Biochemist: The target is a PemK/MazF family toxin from a Paenibacillus type II toxin-antitoxin system: MTLVMERINIDQQLNMKQQLTVKRGNVVLADLSPVVGSEQGGIRPLLIIQNNIGNRFSPTVIVACMSTADKNKKREKKLPTHVQLSAEKHGLEYDTTVFCEQIRTIDKERIWEVVSSVDEETMREINQALIVSMDLID

The starting design is a 91-residue minibinder: SEQEQIRHDIRRVLAHIAKTLRHMPKVFAYFQKVYARFVKRVAASGGDAEAIERFERRVARAEERYLRGVRRDLELLAQLYQLLAQVRAQQ

This is the structural model for those sequences.
Amino acid sequence: MTLVMERINIDQQLNMKQQLTVKRGNVVLADLSPVVGSEQGGIRPLLIIQNNIGNRFSPTVIVACMSTADKNKKREKKLPTHVQLSAEKHGLEYDTTVFCEQIRTIDKERIWEVVSSVDEETMREINQALIVSMDLID
Amino acid sequence: SEQEQIRHDIRRVLAHIAKTLRHMPKVFAYFQKVYARFVKRVAASGGDAEAIERFERRVARAEERYLRGVRRDLELLAQLYQLLAQVRAQQ
Repeated sequence: MTLVMERINIDQQLNMKQQLTVKRGNVVLADLSPVVGSEQGGIRPLLIIQNNIGNRFSPTVIVACMSTADKNKKREKKLPTHVQLSAEKHGLEYDTTVFCEQIRTIDKERIWEVVSSVDEETMREINQALIVSMDLID
Repeated sequence: SEQEQIRHDIRRVLAHIAKTLRHMPKVFAYFQKVYARFVKRVAASGGDAEAIERFERRVARAEERYLRGVRRDLELLAQLYQLLAQVRAQQ
């Protein structure tokens, strides 16, 4: 038996190569191609809103959807569940709106890379928008 | 059999490499689009040099992660092919 094969568990080695760490407030690129048929495939940025214990130990993460400001530019006012991200400040292609009412659970395998991290001030706005979205006001 | 298990492991490593090769260009195409926007903003007197530097460091870390992963996969593949050859020669 070669020294290398007895100490190498292929499952463990391949899982270690999937060691992309994600944290709450990260913007990630993920493939949201959901089901069969002519549904749009594509890589899209999403905001991680799950707590970091879940991010570390769960096979899934909770994300909020986001879209470019161009899609929202004609709307007269923002909903209290929407939060703006500056493209320059956050390293994004375009100014982007986070839709805290559009929340999904996704498998970590859908995540390809962390592309940004939202600053603390903006995450406080995200927290308030989530509270409104989920009717958690007391 | 031992040969069958080794071939199965080779297929798994090849699939993992194929996944990386599918993802890497799309991730870095996204980074390129963001970088092009930063350049346009600097030209228009709106760019933040520190934000550009933070972005560049993130791209570099992502590149290191992807390249390190591919390198490790290729090393593992080479080890598996060497082992397969040894097992076949012992039969």

Where do they meet?

Structural biologist: The binder's two helices lie across the target's strand residues L29 and W112 to S116, its G91 to Y94 loop, and its helices around I10 to K17 and E88. Every structure and outcome here is predicted rather than measured.

Biochemist: Round one: R41K+A62E+Y66F would impair recognition. True?

Structural biologist: True, predicted recognition is severely impaired. Binder R41 originally touches target A87, A62 sits against target E113, and Y66 hydrogen-bonds to the target's W112 backbone. The variant cannot be placed reliably. Phenylalanine lacks the bonding hydroxyl and glutamate may repel E113, but neither effect is isolated.

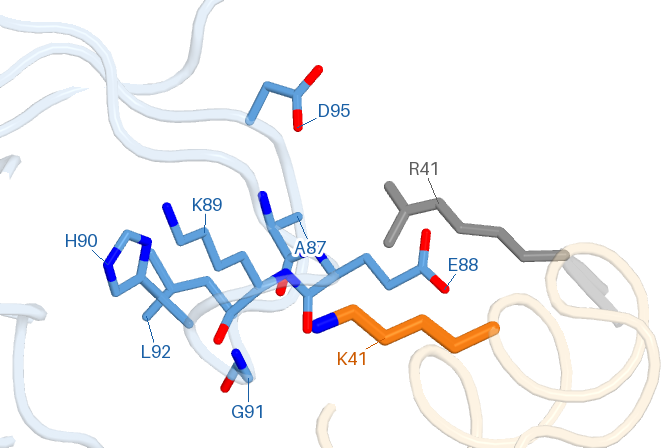
R41K overlaid on the earlier pose near target A87 and E88, with the old side chain gray, the new orange and target residues blue. In every panel, a dashed line is a polar contact in that particular model; the text goes by what most predictions agree on, which may be fewer bonds.

Biochemist: Is Y30F+G69E deleterious to binding?

Structural biologist: Yes, it is predicted to be deleterious. The binder adopts a different pose. Its position 30 keeps target L29 but trades V115 for I43, W112 and E113, while position 69 goes from grazing target K17 to touching P34. Either mutation could drive the move.

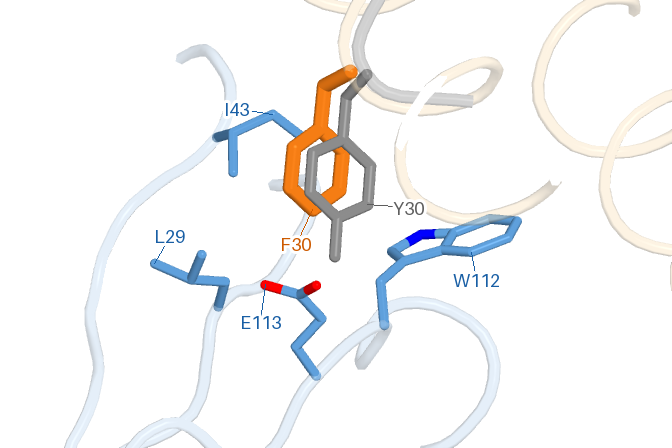
Y30F with target L29, I43, W112 and E113, the old binder overlaid on the new pose.

Biochemist: Would F31M+F55A+R72F be expected to bind less well than the incumbent?

Structural biologist: Yes, much weaker binding is predicted, with no dependable pose. In the incumbent, F31 rests on target E113 and V115, F55 brushes target G91, and R72 lies against target K17. Flexible methionine may be a poor substitute for the ring at 31.

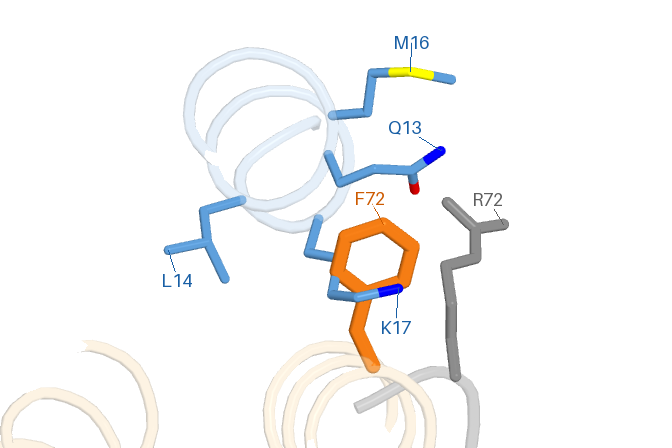
R72F overlaid on the earlier pose near target Q13 and K17.

Biochemist: R22Q+E64K+L76R would impair recognition. True?

Structural biologist: True, and badly, in the prediction. Binder R22 and E64 have no lasting contacts, whereas L76 nestles among target I8, I10 and Q13. Putting a charge into that largely hydrophobic patch may explain why no convincing complex emerges.

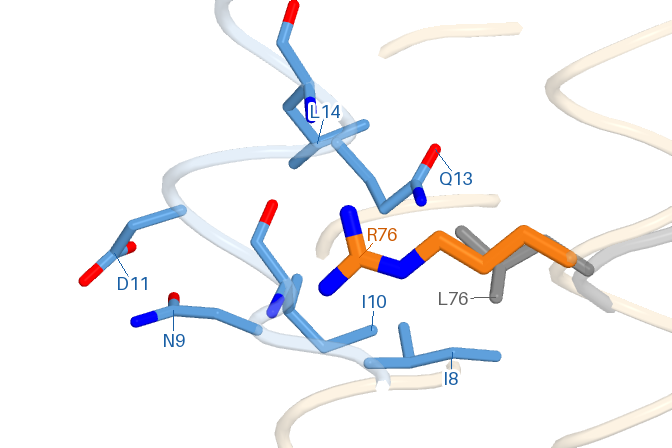
L76R overlaid on the earlier pose near target I8, I10 and Q13.

Biochemist: Is F55T+Y66A deleterious?

Structural biologist: Yes, the computed loss is large. The binder's placement becomes uncertain. Its F55 only skims target G91, so I suspect the removal of Y66, with its ring and its hydrogen bond to target W112.

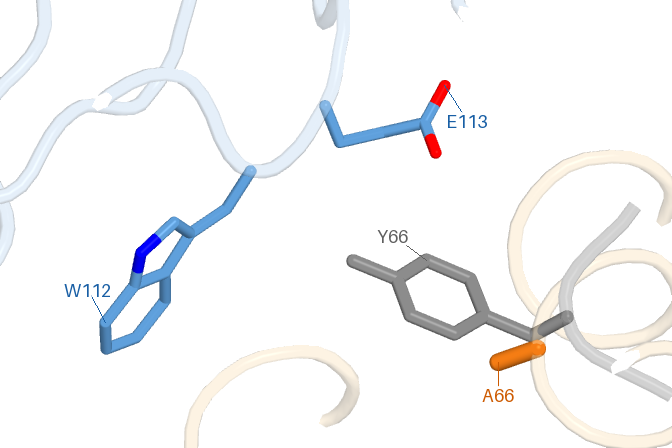
Y66A overlaid on the earlier pose near target W112 and E113.

Biochemist: Would weaker binding be predicted for H23K+R54E+R72Y?

Structural biologist: No, better binding is predicted, and this becomes the incumbent. Binder K23 still leans on target W112, without histidine's hydrogen bond. E54 gives up a marginal contact with target K89, perhaps easing repulsion between positive charges, and Y72 takes over packing against target K17. Binder H16, R65 and G69 also pick up target Q18. No single mutation can claim the gain.

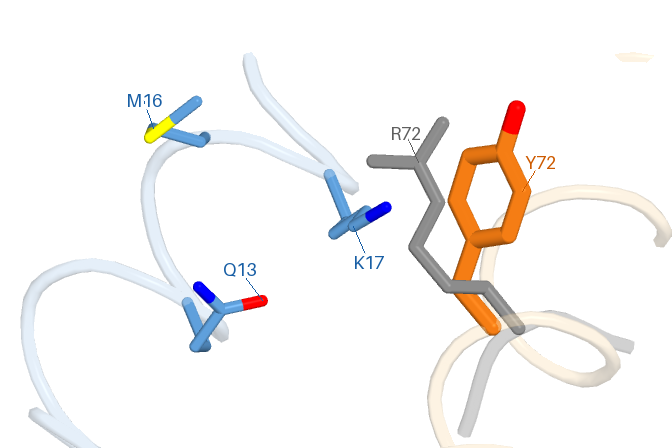
R72Y with target Q13, M16 and K17.

Biochemist: K33R+F55A would impair recognition. True?

Structural biologist: Not true; predicted recognition improves, and both mutations carry forward. Binder R33 keeps lysine's contact with target E93 and adds a salt bridge, plausibly through its longer reach. A55 drops a faint contact with target G91. Elsewhere, binder Y30 hydrogen-bonds to the G91 backbone, F38 meets target A87 and R41 pairs with target E88, although R65 loses its bond to target Q18.

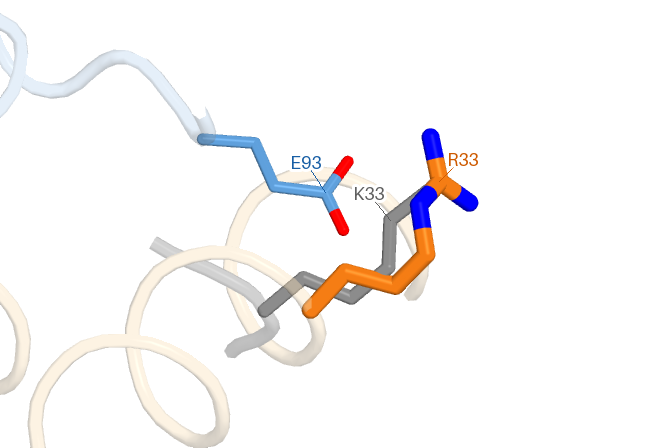
K33R with target E93.

Biochemist: Is A62S+R68Q+G69E deleterious?

Structural biologist: Yes, strongly so in the model. Binder S62 loses alanine's contact with target E113, position 68 stays off the target, and E69 forms a new salt bridge with target K17. The pose shifts, bringing binder D9 near both the attractive target R7 and the repulsive D11, and pulling F31 off target E113. The new bridges apparently cannot compensate.

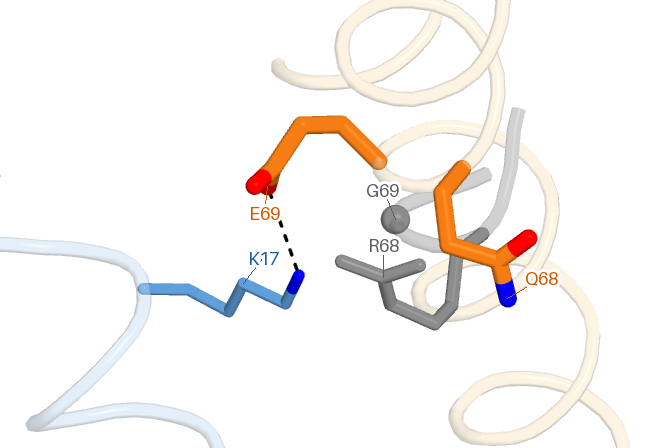
R68Q+G69E with target K17.

Biochemist: Would K23W+R37M+Y66A be expected to bind less well?

Structural biologist: Yes, far weaker binding is expected. Binder W23 still touches target W112, but M37 keeps only target Y94, letting go of E93, and A66 cannot bond to the W112 backbone. Losing that bond and a positive charge beside E93 could both hurt.

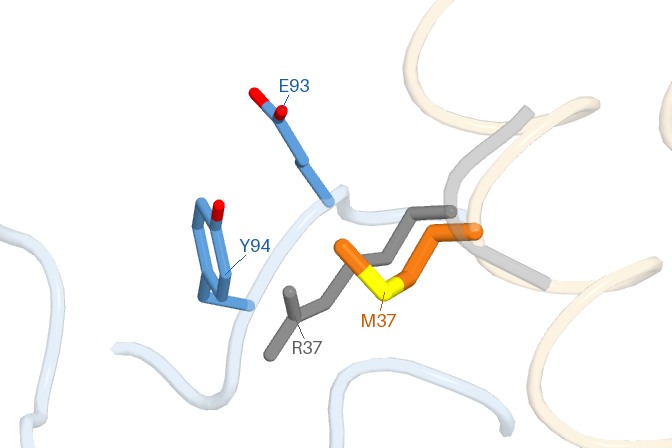
R37M with target E93 and Y94.

Biochemist: R12K+Y30F+G69E would impair recognition. True?

Structural biologist: Not true; predicted recognition stays about steady, and the incumbent remains. Binder K12 loses the salt bridge to target D11, and F30 exchanges the bond to target G91 for packing against V115. New contacts, including binder E69 against target Q18, may offset those losses.

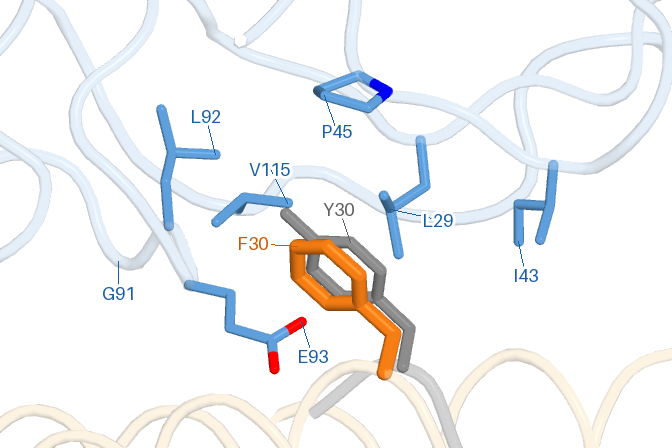
Y30F with target L29, G91 and V115.

Biochemist: Is V34T+G69E deleterious?

Structural biologist: Yes, predicted binding falls sharply. Binder V34 fits against target G91, L92 and E93; threonine, similarly sized but polar, loses G91. Binder Y30, F38 and R41 lose nearby interactions too, while E69 hardly reaches target K17. Since G69E is tolerated in the previous combination, I suspect V34T, without proof.

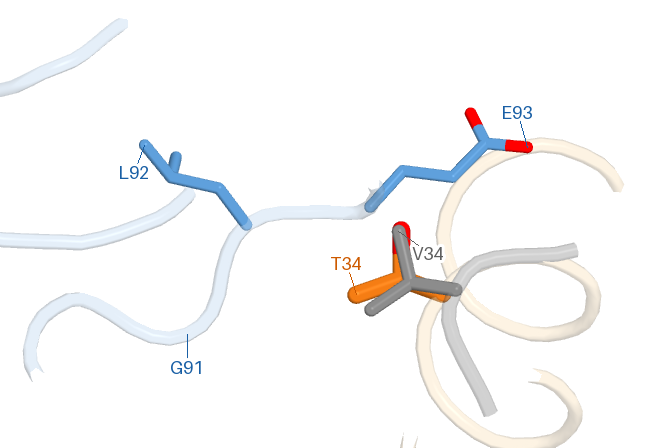
V34T with target G91, L92 and E93.

Biochemist: Would weaker binding be expected from H16T+D48L+A62K?

Structural biologist: Yes, a steep drop is predicted, and no pose is trustworthy. Binder H16 touches target L14 and hydrogen-bonds to Q18, which threonine may not reach. D48L removes a like charge near target E88. Lysine at 62 might seem to suit target E113, but the space may accommodate only something small.

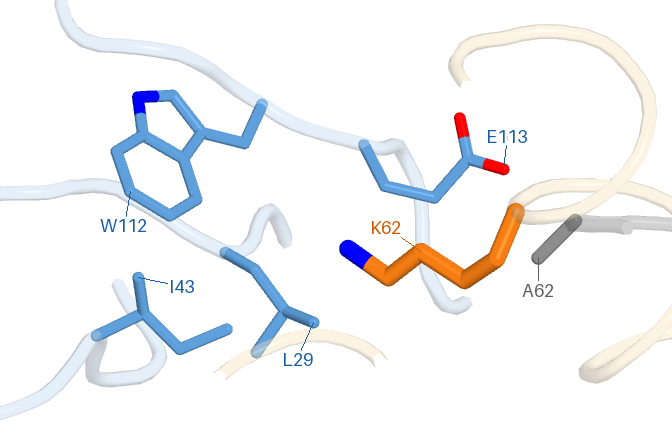
A62K overlaid on the earlier pose near target W112 and E113.

Biochemist: E2Y+L76I+L80F would impair recognition. True?

Structural biologist: True, modelled recognition suffers greatly. Binder Y2 newly engages target L3, V4 and R7, I76 swaps target Q13 for L14, and F80 presses on target I10, which leucine only grazes. But the pose shifts, and binder Y30, F38 and R41 lose interactions. Gains at one end seem to cost the other.

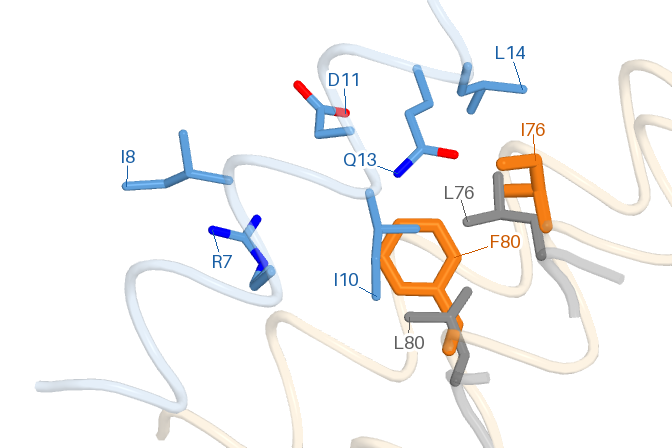
L76I+L80F with target I10, Q13 and L14.

Biochemist: Is H16Q+K26W deleterious?

Structural biologist: Yes, it is computed to be very damaging. The incumbent's H16 engages target L14 and Q18, and its K26 lies along target W112. Glutamine may not reproduce the ring's fit, or tryptophan may crowd W112; without a reliable pose, the contacts cannot decide.

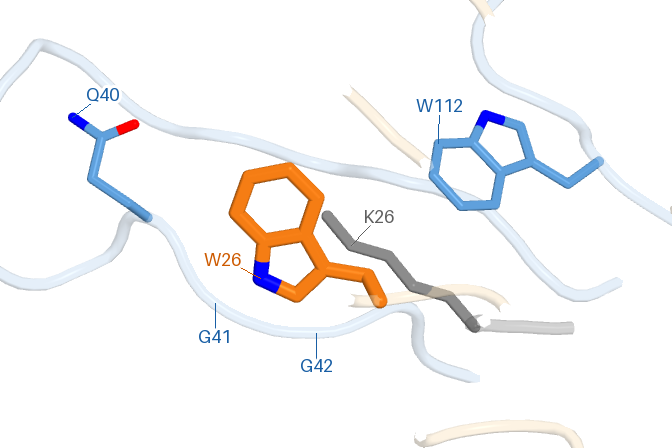
K26W overlaid on the earlier pose near target Q40, G41, G42 and W112.

Biochemist: Would K23I+F31I+R58W be expected to bind less well?

Structural biologist: Yes, much poorer binding is predicted, with no credible placement. Binder K23 contacts target W112, F31 spans target L29, E113 and V115, and R58 touches target G91 and bonds to the V115 backbone. All three replacements are hydrophobic, but probably fail to preserve that shape and bonding.

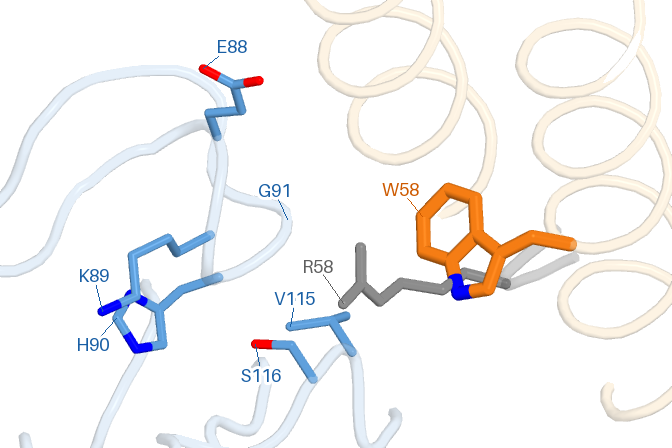
R58W with target G91, V115 and S116.

Biochemist: Y30F+A51R would impair recognition. True?

Structural biologist: True, predicted recognition is impaired. Binder F30 touches target L29 and V115 but cannot bond to G91. Binder position 51 goes from touching target E88 to forming a salt bridge, yet R41 loses its own bridge there as the pose shifts, suggesting an exchange rather than a gain.

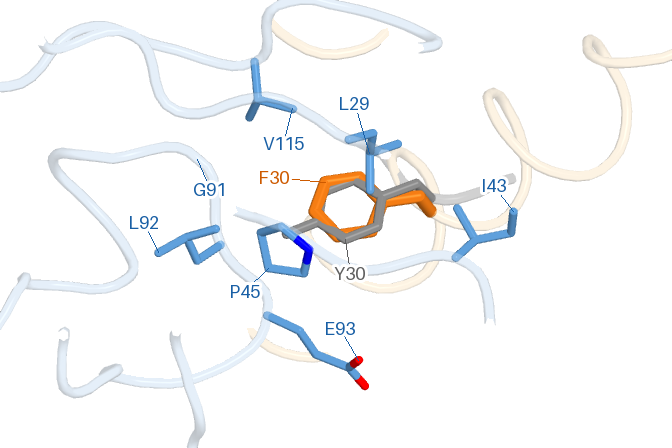
Y30F with target L29, G91 and V115.

Biochemist: Which design is best overall?

Structural biologist: The round seven incumbent, carrying H23K+K33R+R54E+F55A+R72Y, has a confidently modelled interface and is predicted to bind far better than the start: SEQEQIRHDIRRVLAHIAKTLRKMPKVFAYFQRVYARFVKRVAASGGDAEAIEEAERRVARAEERYLRGVRYDLELLAQLYQLLAQVRAQQ

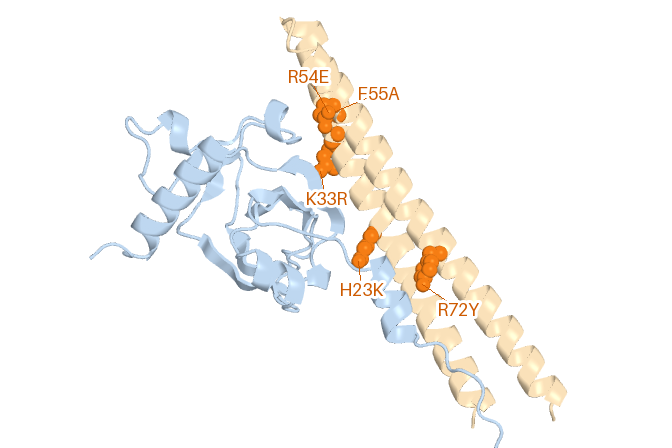
The final complex, target pale blue and binder pale orange, with side chains that differ from the start as orange spheres.

Biochemist: What does this target want from a binder?

Structural biologist: The mutations come in groups, so individual preferences are inferences. Against the target's strands, the predictions favor aromatic F31, small nonpolar A62, and backbone hydrogen bonds from R58, R65 and Y66, with binder K23 and K26 along target W112.

Around the target's loop, they favor hydrophobic V34 and arginines at binder 33 and 41, facing target E93 and E88. Binder Y30 adds a backbone bond, though phenylalanine is tolerated in one combination. Along the target's N-terminal helix, they favor binder H16 and Y72, rings that both pack and hydrogen-bond, plus hydrophobic L76.

They disfavor larger or polar residues at binder 62, removing the hydroxyl at 66, a charge at 76, and new contacts bought by dislodging existing ones.